# A minibinder against a luciferase-like monooxygenase

The target is an Actinomycetes protein of the luciferase-like monooxygenase family, possibly a single domain of it.

Target sequence: MGESKLNRYGVWKGGPVTPEQARTIEDLGYGSVWVGGVFTADLAYVEPLLAVTENLTVASGIVNIWTSPVDEIAAAFHRIEAAYPGRFLLGVGAGHPEASAEYRKPYDALVEYLDGLDAAGVPKERRVLAALGPRC

Starting binder, 89 residues: MFYVYLIKKADGDEPEVIVSDDPNALAQSFPSKKEDGTRQVIPLPSEEDENGEITIKFKDKEVKAKDDKEDEKKTLKALLEALKELVKQ

The predicted pose of the binder on its target:
Amino acid sequence: MGESKLNRYGVWKGGPVTPEQARTIEDLGYGSVWVGGVFTADLAYVEPLLAVTENLTVASGIVNIWTSPVDEIAAAFHRIEAAYPGRFLLGVGAGHPEASAEYRKPYDALVEYLDGLDAAGVPKERRVLAALGPRC
Amino acid sequence: MFYVYLIKKADGDEPEVIVSDDPNALAQSFPSKKEDGTRQVIPLPSEEDENGEITIKFKDKEVKAKDDKEDEKKTLKALLEALKELVKQ
Repeated sequence: MGESKLNRYGVWKGGPVTPEQARTIEDLGYGSVWVGGVFTADLAYVEPLLAVTENLTVASGIVNIWTSPVDEIAAAFHRIEAAYPGRFLLGVGAGHPEASAEYRKPYDALVEYLDGLDAAGVPKERRVLAALGPRC
Repeated sequence: MFYVYLIKKADGDEPEVIVSDDPNALAQSFPSKKEDGTRQVIPLPSEEDENGEITIKFKDKEVKAKDDKEDEKKTLKALLEALKELVKQ
């Protein structure tokens, strides 16, 4: 069922994304910005973007399950949620095989990761399942 | 060139539409677990001709936007207008 129309359109930016860029994206009428390319498991880039915007949703585009421990990501989610309720979407995926120091069957690993998020209380509607890069 | 993605649950949810000029943005998702509720990424067909006209397709609909290569804000604004038409019922 449809939620707020403010989150129906977004822009994906290969990071880093500056507060000025997030403000501009919101001012244009977009409801979200998806940040790729610059992650630590604490997701520290997120709050600065939320602090300078009023209604913008920030999303991870995409947390790599191979390099980001699920408990650290869940803790970061809850930290952000407490400060900015409803304004963060957790995008997760298997990532590029070349970017991972350890590589397993991505399907099974992703299912286990989602189970870990469930166990840590991250709501299903706040997560987005994706992979990085174009199909070819 | 701009790439377009839908973010949705498996059925019955109103999608969010994401645009990017980065070919390494969102690609595709694995199927979620049954009744998982996790949203998934679905790429939409998009192309740009030599004159900078972006075409985006979804189901039986097609929308167009002009890529002003010297003015990203203008391009993003045009894309937003086109996307609103694409998802309008």

The site centres on the target strand from Arg8 to Lys13, extending to Trp34 and the stretch from Arg127 to Gly133. Every structure here, and every gain, loss or tie, is a computational estimate rather than a measurement. Mutations are always in the binder, and each mutant is compared with the working design, the best so far.

## The binder's long loop

Q: Arg39 lies against target Val128 and makes backbone hydrogen bonds to Arg127 and Leu129. Is predicted binding lost with Arg39→Tyr?

A: No, it is about preserved, and the starting binder remains the working design. The pose shifts, with tyrosine keeping only the Val128 contact.

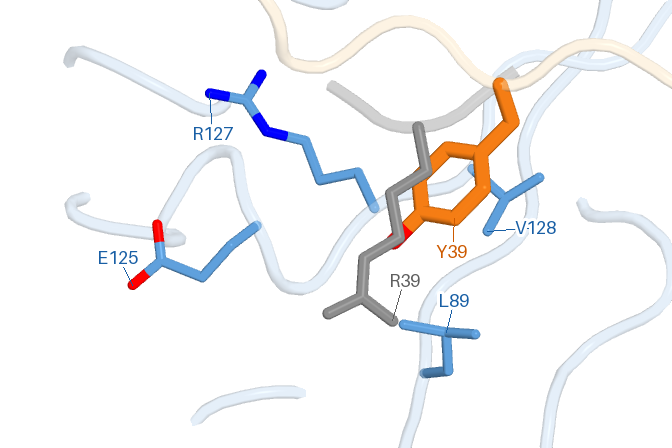
Arg39→Tyr near target Glu125, Arg127 and Val128, with the old side chain gray, the new one orange and target residues blue. Here and below, any dashes link polar atoms that lie close in one sampled model; the text goes by what most predictions agree on, which may be fewer bonds.

Q: Leu26 touches target Trp12, while Thr38 hydrogen-bonds to target Arg127 and touches Val128 and Leu129. Is Leu26→Phe with Thr38→Glu beneficial, detrimental or neutral?

A: Beneficial, by prediction, and both are carried forward. Phenylalanine spans target Trp12, Trp34 and Ile62, and glutamate forms a salt bridge with Arg127. Either fuller hydrophobic packing or charge pairing could be responsible.

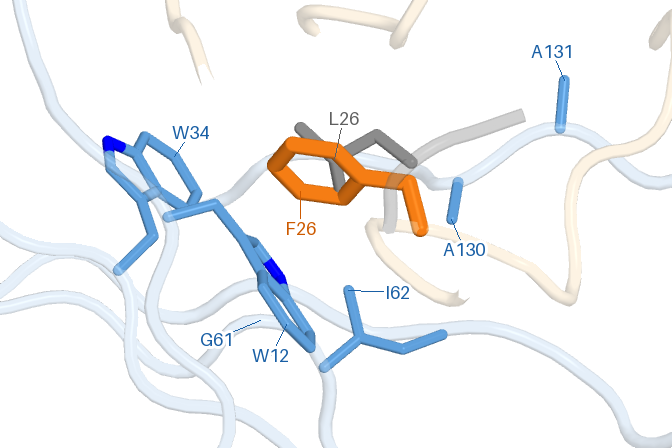
Leu26→Phe among target Trp12, Trp34 and Ile62.

Q: Asn24 grazes target Trp12; Phe30 contacts target Pro97, Tyr103, Pro106, Leu132 and the Ala131 backbone. Does Asn24→Ile with Phe30→Asp help or harm?

A: It harms predicted binding. Isoleucine reaches Trp12, but aspartate finds no steady partner and the pose moves. A charge probably suits that greasy patch poorly, though neither mutation is tested alone.

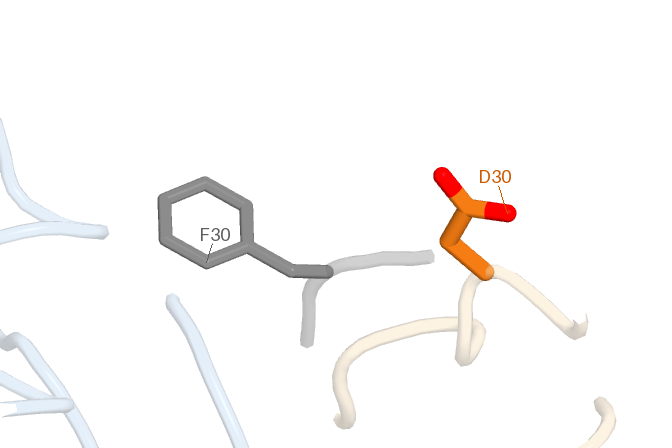
Phe30→Asp, the old binder overlaid on the new pose, with no target residue close enough to draw.

Q: Ser29 only brushes target Ala130 through Gly133. How does Ser29→Leu affect the favourability of binding?

A: It is essentially unaffected in the model, so serine stays. Leucine rests on target Ala130, Ala131 and Leu132, but more contact need not mean better binding.

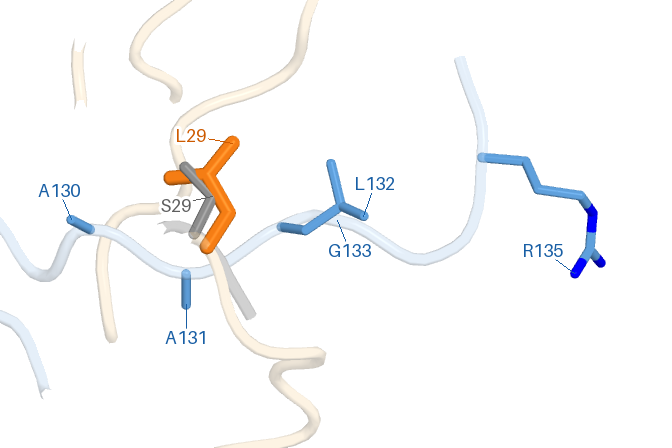
Ser29→Leu beside target Ala130, Ala131 and Leu132.

## The paired strand and the residues after it

Q: Ile18 sits against target Gly10, Val11, Trp12 and Trp34, and helix residue Leu83 against target Tyr9. Does Ile18→Leu with Leu83→Tyr reduce affinity?

A: Yes, predicted affinity falls sharply. Both keep their partners, but binder Ser20 loses its hydrogen bond and binder Phe26 leaves target Trp34. Shape may matter here, although the blame cannot be divided.

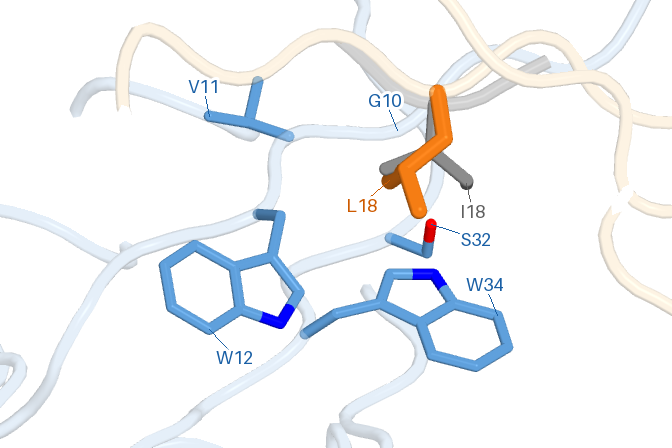
Ile18→Leu beside target Gly10, Val11, Trp12 and Trp34.

Q: Ser20 touches target Trp12 and hydrogen-bonds to its backbone. Is binding lost with Ser20→Asn?

A: Yes, modelled binding declines steeply. Asparagine still touches Trp12, but the hydrogen bond disappears and the binder's neighbouring strand residues lose contacts. There may be room only for a very small side chain.

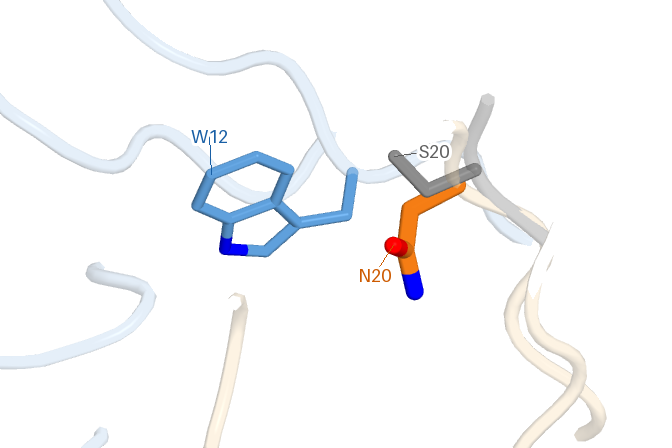
Ser20→Asn beside target Trp12.

Q: Ala25 also leans on target Trp12. Which label fits Ala25→Gly: beneficial, detrimental or neutral?

A: Detrimental, as computed. Glycine makes no lasting contact, and removing the methyl group may also loosen the loop.

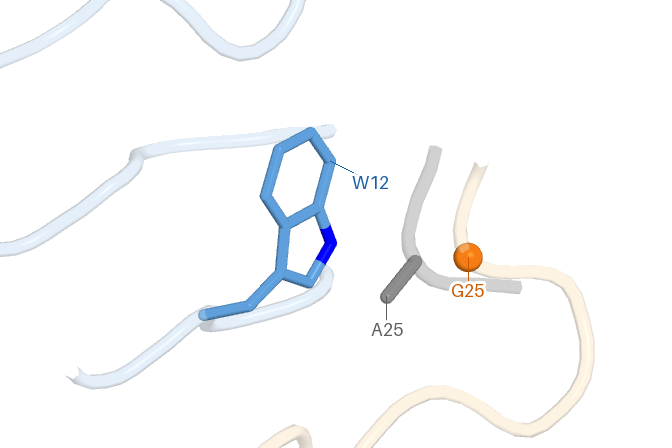
Ala25→Gly beside target Trp12.

Q: Pro31 rests on target Leu132, and Ser32 skims target Ala131. Does Pro31→Ala with Ser32→Asn help or harm?

A: Neither, really, in the prediction, and the pair is left behind. Alanine meets Ala131 and bonds to its backbone, while asparagine has no steady contact. This stretch seems tolerant.

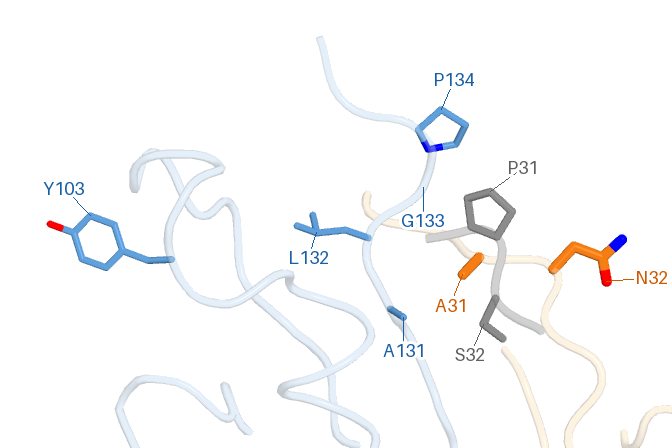
Pro31→Ala and Ser32→Asn near target Ala131 and Leu132.

Q: Return to Ile18, against target Gly10, Val11, Trp12 and Trp34. What does Ile18→Phe do to the favourability of binding?

A: It is predicted to go down. The pose shifts, and phenylalanine retains only Gly10 and Trp34. The ring is hydrophobic but probably too bulky.

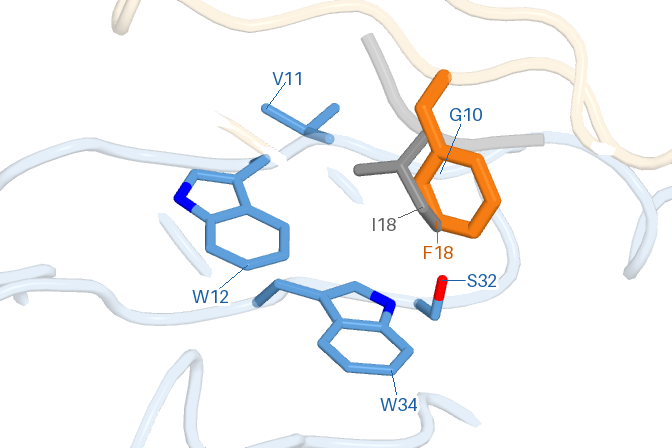
Ile18→Phe near target Gly10, Trp12 and Trp34.

## The helix and the long loop

Q: Val87, in the binder's helix, scarcely reaches target Tyr9. Does Val87→Met reduce affinity?

A: No, predicted affinity increases, and Met87 joins the working design. The longer, flexible side chain settles against Tyr9, plausibly closing a gap. Binder Glu16 also gains a hydrogen bond to target Trp34.

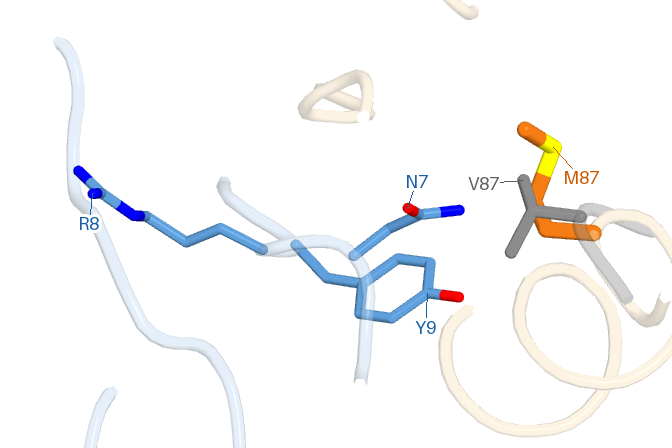
Val87→Met beside target Arg8 and Tyr9.

Q: Ile7 contacts target Trp34 and Val128; Ser29 now just grazes target Leu132. Is binding lost with Ile7→Val plus Ser29→Leu?

A: No, computed binding is roughly preserved, and neither is adopted. Valine keeps both partners, and leucine again covers target Ala130 through Leu132 without evident benefit.

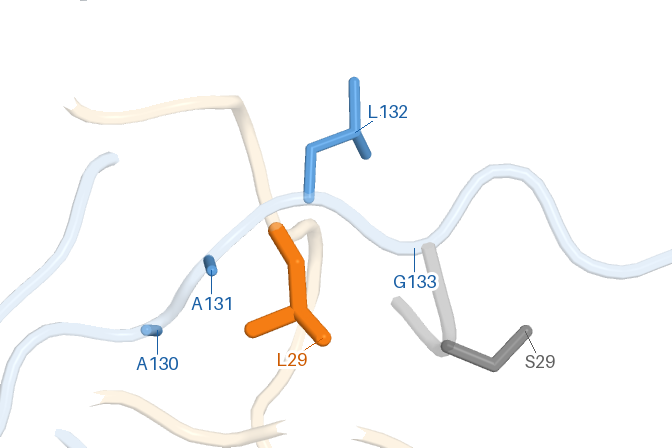
Ser29→Leu near target Ala130 through Gly133, the old binder overlaid on the new pose.

Q: Besides Ser29's slight contact, consider Leu80, which lies on target Tyr9, Gly29 and Tyr30. Is Ser29→Met with Leu80→Thr beneficial, detrimental or neutral?

A: Strongly detrimental, by prediction. Methionine hardly engages. Threonine touches target Leu6 and Tyr9 and hydrogen-bonds to Tyr30, but no longer packs against Gly29 or Tyr30. Binder Glu16 loses its polar links too. Since position 29 tolerates leucine, suspicion falls on the small, polar threonine, without proof.

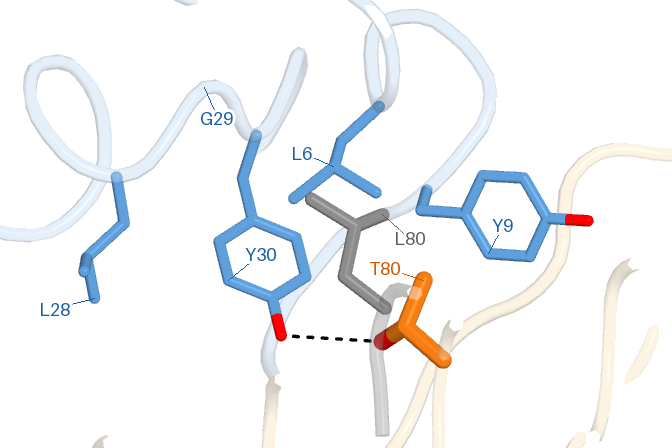
Leu80→Thr among target Leu6, Tyr9, Gly29 and Tyr30.

Q: Ala25 touches target Trp12, and Phe26 spans target Trp12, Trp34 and Ile62. Does Ala25→Asp with Phe26→Lys help or harm?

A: Neither, in the model, so the working design stands. Aspartate meets target Arg135 and the Gly133 backbone; lysine keeps Trp12 and bonds to the Ala131 backbone. Binder Asp21 gains a salt bridge to target Lys13. These polar links may offset the lost packing.

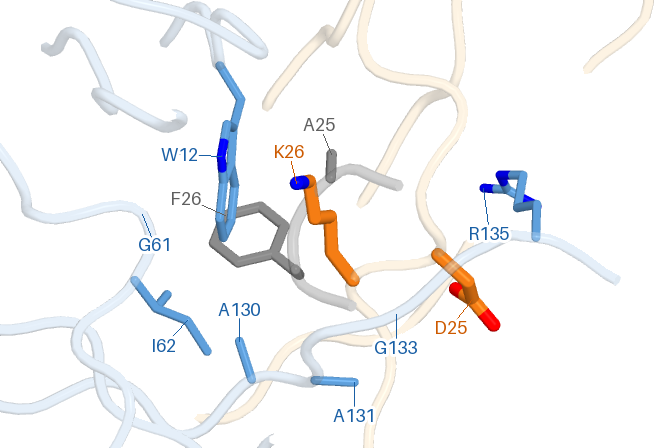
Phe26→Lys and Ala25→Asp near target Trp12, Ala131, Gly133 and Arg135.

Q: With Phe26 still on those three hydrophobic partners, how does Phe26→Ser affect the favourability of binding?

A: It goes down, as computed. Serine leaves all three and merely brushes target Ala131 and Leu132. Unlike leucine, phenylalanine or lysine, it seems too short to cover Trp12.

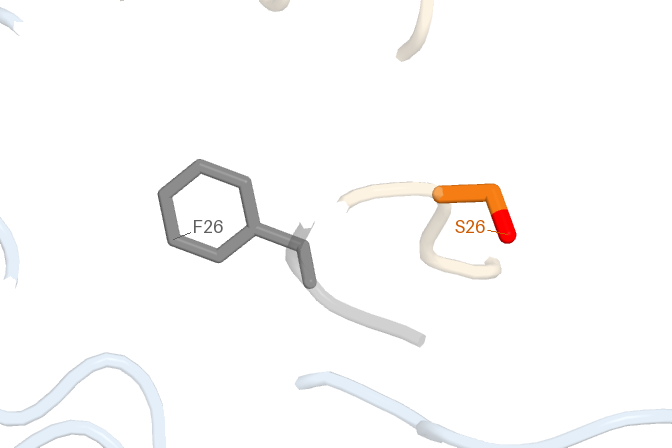
Phe26→Ser, the old binder overlaid on the new pose, with no target residue close enough to draw.

Q: Glu38 now forms salt bridges with target Lys124 and Arg127, and Leu83 touches target Tyr9. Does Glu38→Arg with Leu83→Val reduce affinity?

A: Yes, predicted affinity decreases. Arginine keeps only target Leu129, while valine stays on Tyr9. A positive charge near two positive residues is a likely cause, though the smaller valine may contribute.

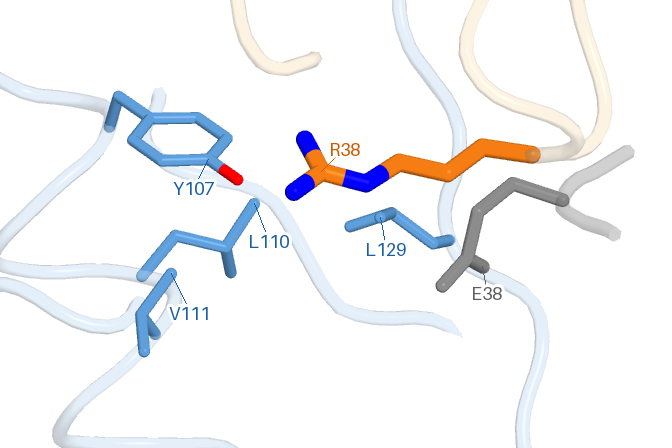
Glu38→Arg near target Tyr107 and Leu129, the old binder overlaid on the new pose.

## Along the paired strand

Q: Ser20 still hydrogen-bonds to the backbone of target Trp12. Is binding lost with Ser20→Thr?

A: Yes, modelled binding declines. The hydrogen bond survives, yet the pose shifts and binder Glu16 leaves target Arg8. A hydroxyl is evidently not enough, and the extra methyl may crowd the site.

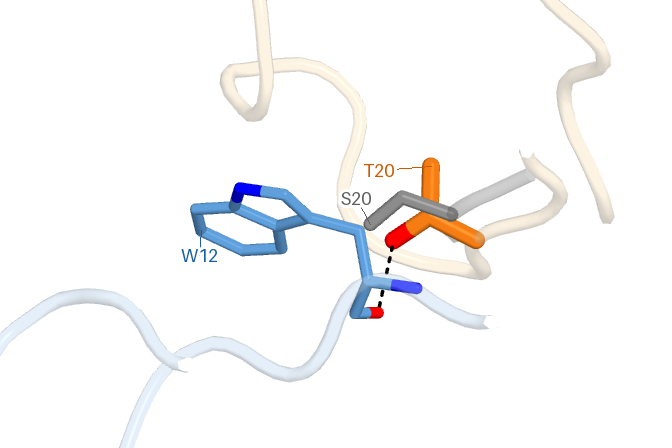
Ser20→Thr beside target Trp12.

Q: Pro15 skims target Asn7 and Arg8; Arg39 now touches target Val128 and bonds to the Glu125 and Leu129 backbones. Is Pro15→Lys with Arg39→Tyr beneficial, detrimental or neutral?

A: Beneficial, by prediction, and both are kept. Lysine lies against target Leu89 and hydrogen-bonds to the Glu125 backbone. Tyrosine covers Glu125 and Val128, retaining the Leu129 bond. Its earlier tie points toward lysine or the combination, but that test used a different background.

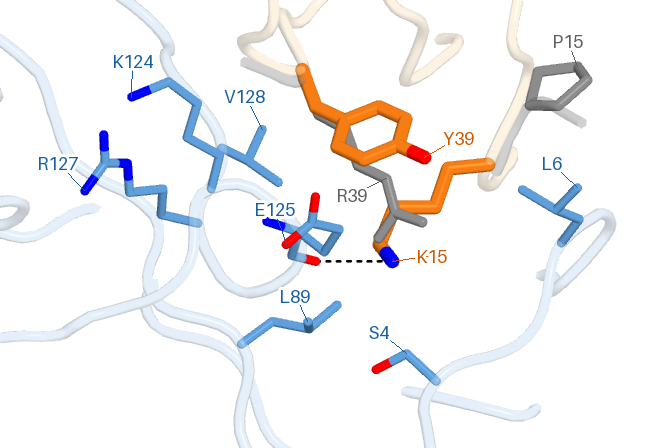
Pro15→Lys and Arg39→Tyr near target Leu89, Glu125 and Val128.

Q: Glu16 touches target Arg8 and Tyr9 and hydrogen-bonds to Ser32 and Trp34, while Glu38 pairs with target Lys124 and Arg127. Does Glu16→Asp with Glu38→Leu help or harm?

A: It harms computed binding. The shorter aspartate forms a salt bridge with Arg8 but loses both hydrogen bonds, and leucine touches only target Leu129. Either loss could explain the result.

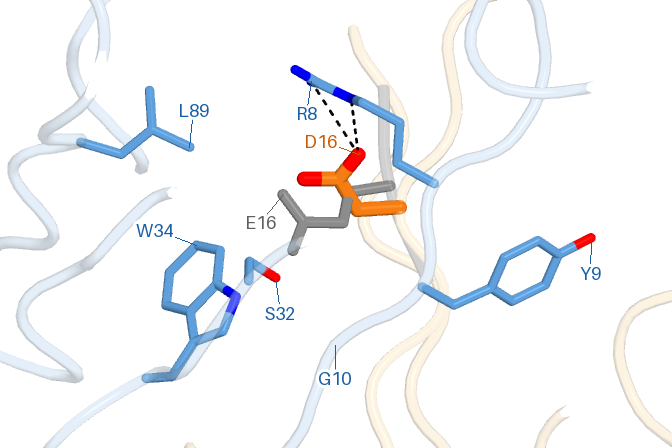
Glu16→Asp near target Arg8, Ser32 and Trp34.

Q: Ile18 remains against target Gly10, Val11, Trp12 and Trp34. How does Ile18→Gln affect the favourability of binding?

A: It is predicted to drop a long way. The pose moves, and glutamine loses Val11 and Trp12. A polar amide probably fits badly where isoleucine's compact, branched hydrocarbon sat.

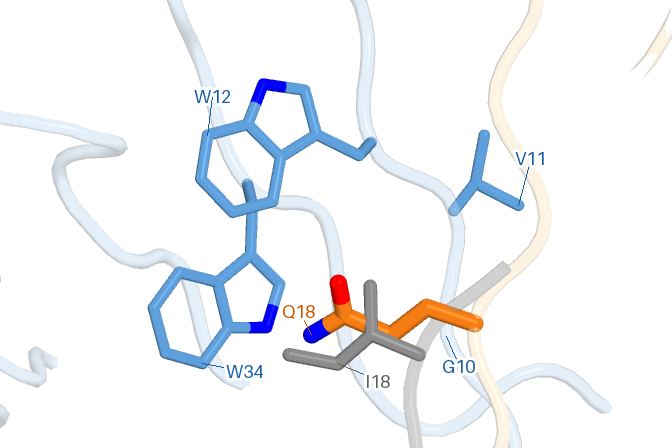
Ile18→Gln near target Gly10, Trp12 and Trp34.

## The whole interface

The best design carries Pro15→Lys, Leu26→Phe, Thr38→Glu, Arg39→Tyr and Val87→Met. It is predicted to bind far better than the start, with a confidently modelled interface.

Final sequence: MFYVYLIKKADGDEKEVIVSDDPNAFAQSFPSKKEDGEYQVIPLPSEEDENGEITIKFKDKEVKAKDDKEDEKKTLKALLEALKELMKQ

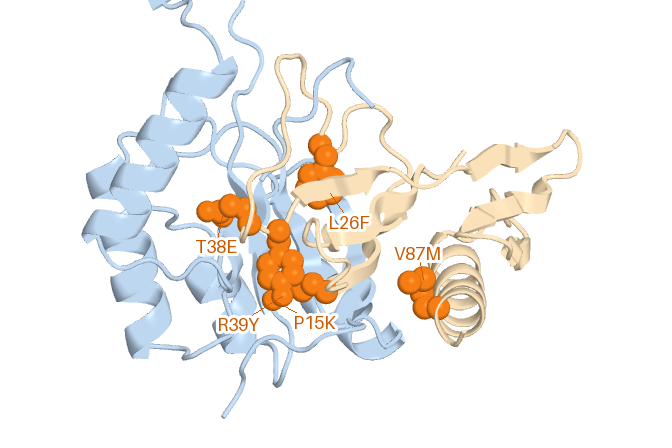
The final complex, target pale blue and binder pale orange, with side chains that differ from the start as orange spheres.

The predictions favor a binder strand whose Val17 and Val19 pair with the target's backbone from Arg8 to Trp12. That strand does best with isoleucine at 18 and serine at 20. Target Trp12 wants cover from the binder's loop, as Ala25 and Phe26 provide, though a polar alternative ties.

On the helix, the models favor leucine at 80 and 83 against target Tyr9. Methionine at 87 also helps, although its contact is not evident in the final model. With less certainty, because they change only in pairs, they favor Glu16 reaching target Ser32 and Trp34, Glu38 facing target Lys124 and Arg127, Phe30 on target Pro106, and Lys15 together with Tyr39.

The changes to avoid are bulky or polar residues at 18, enlargement at 20, glycine at 25, serine at 26 and, probably, loss of the acid at 38.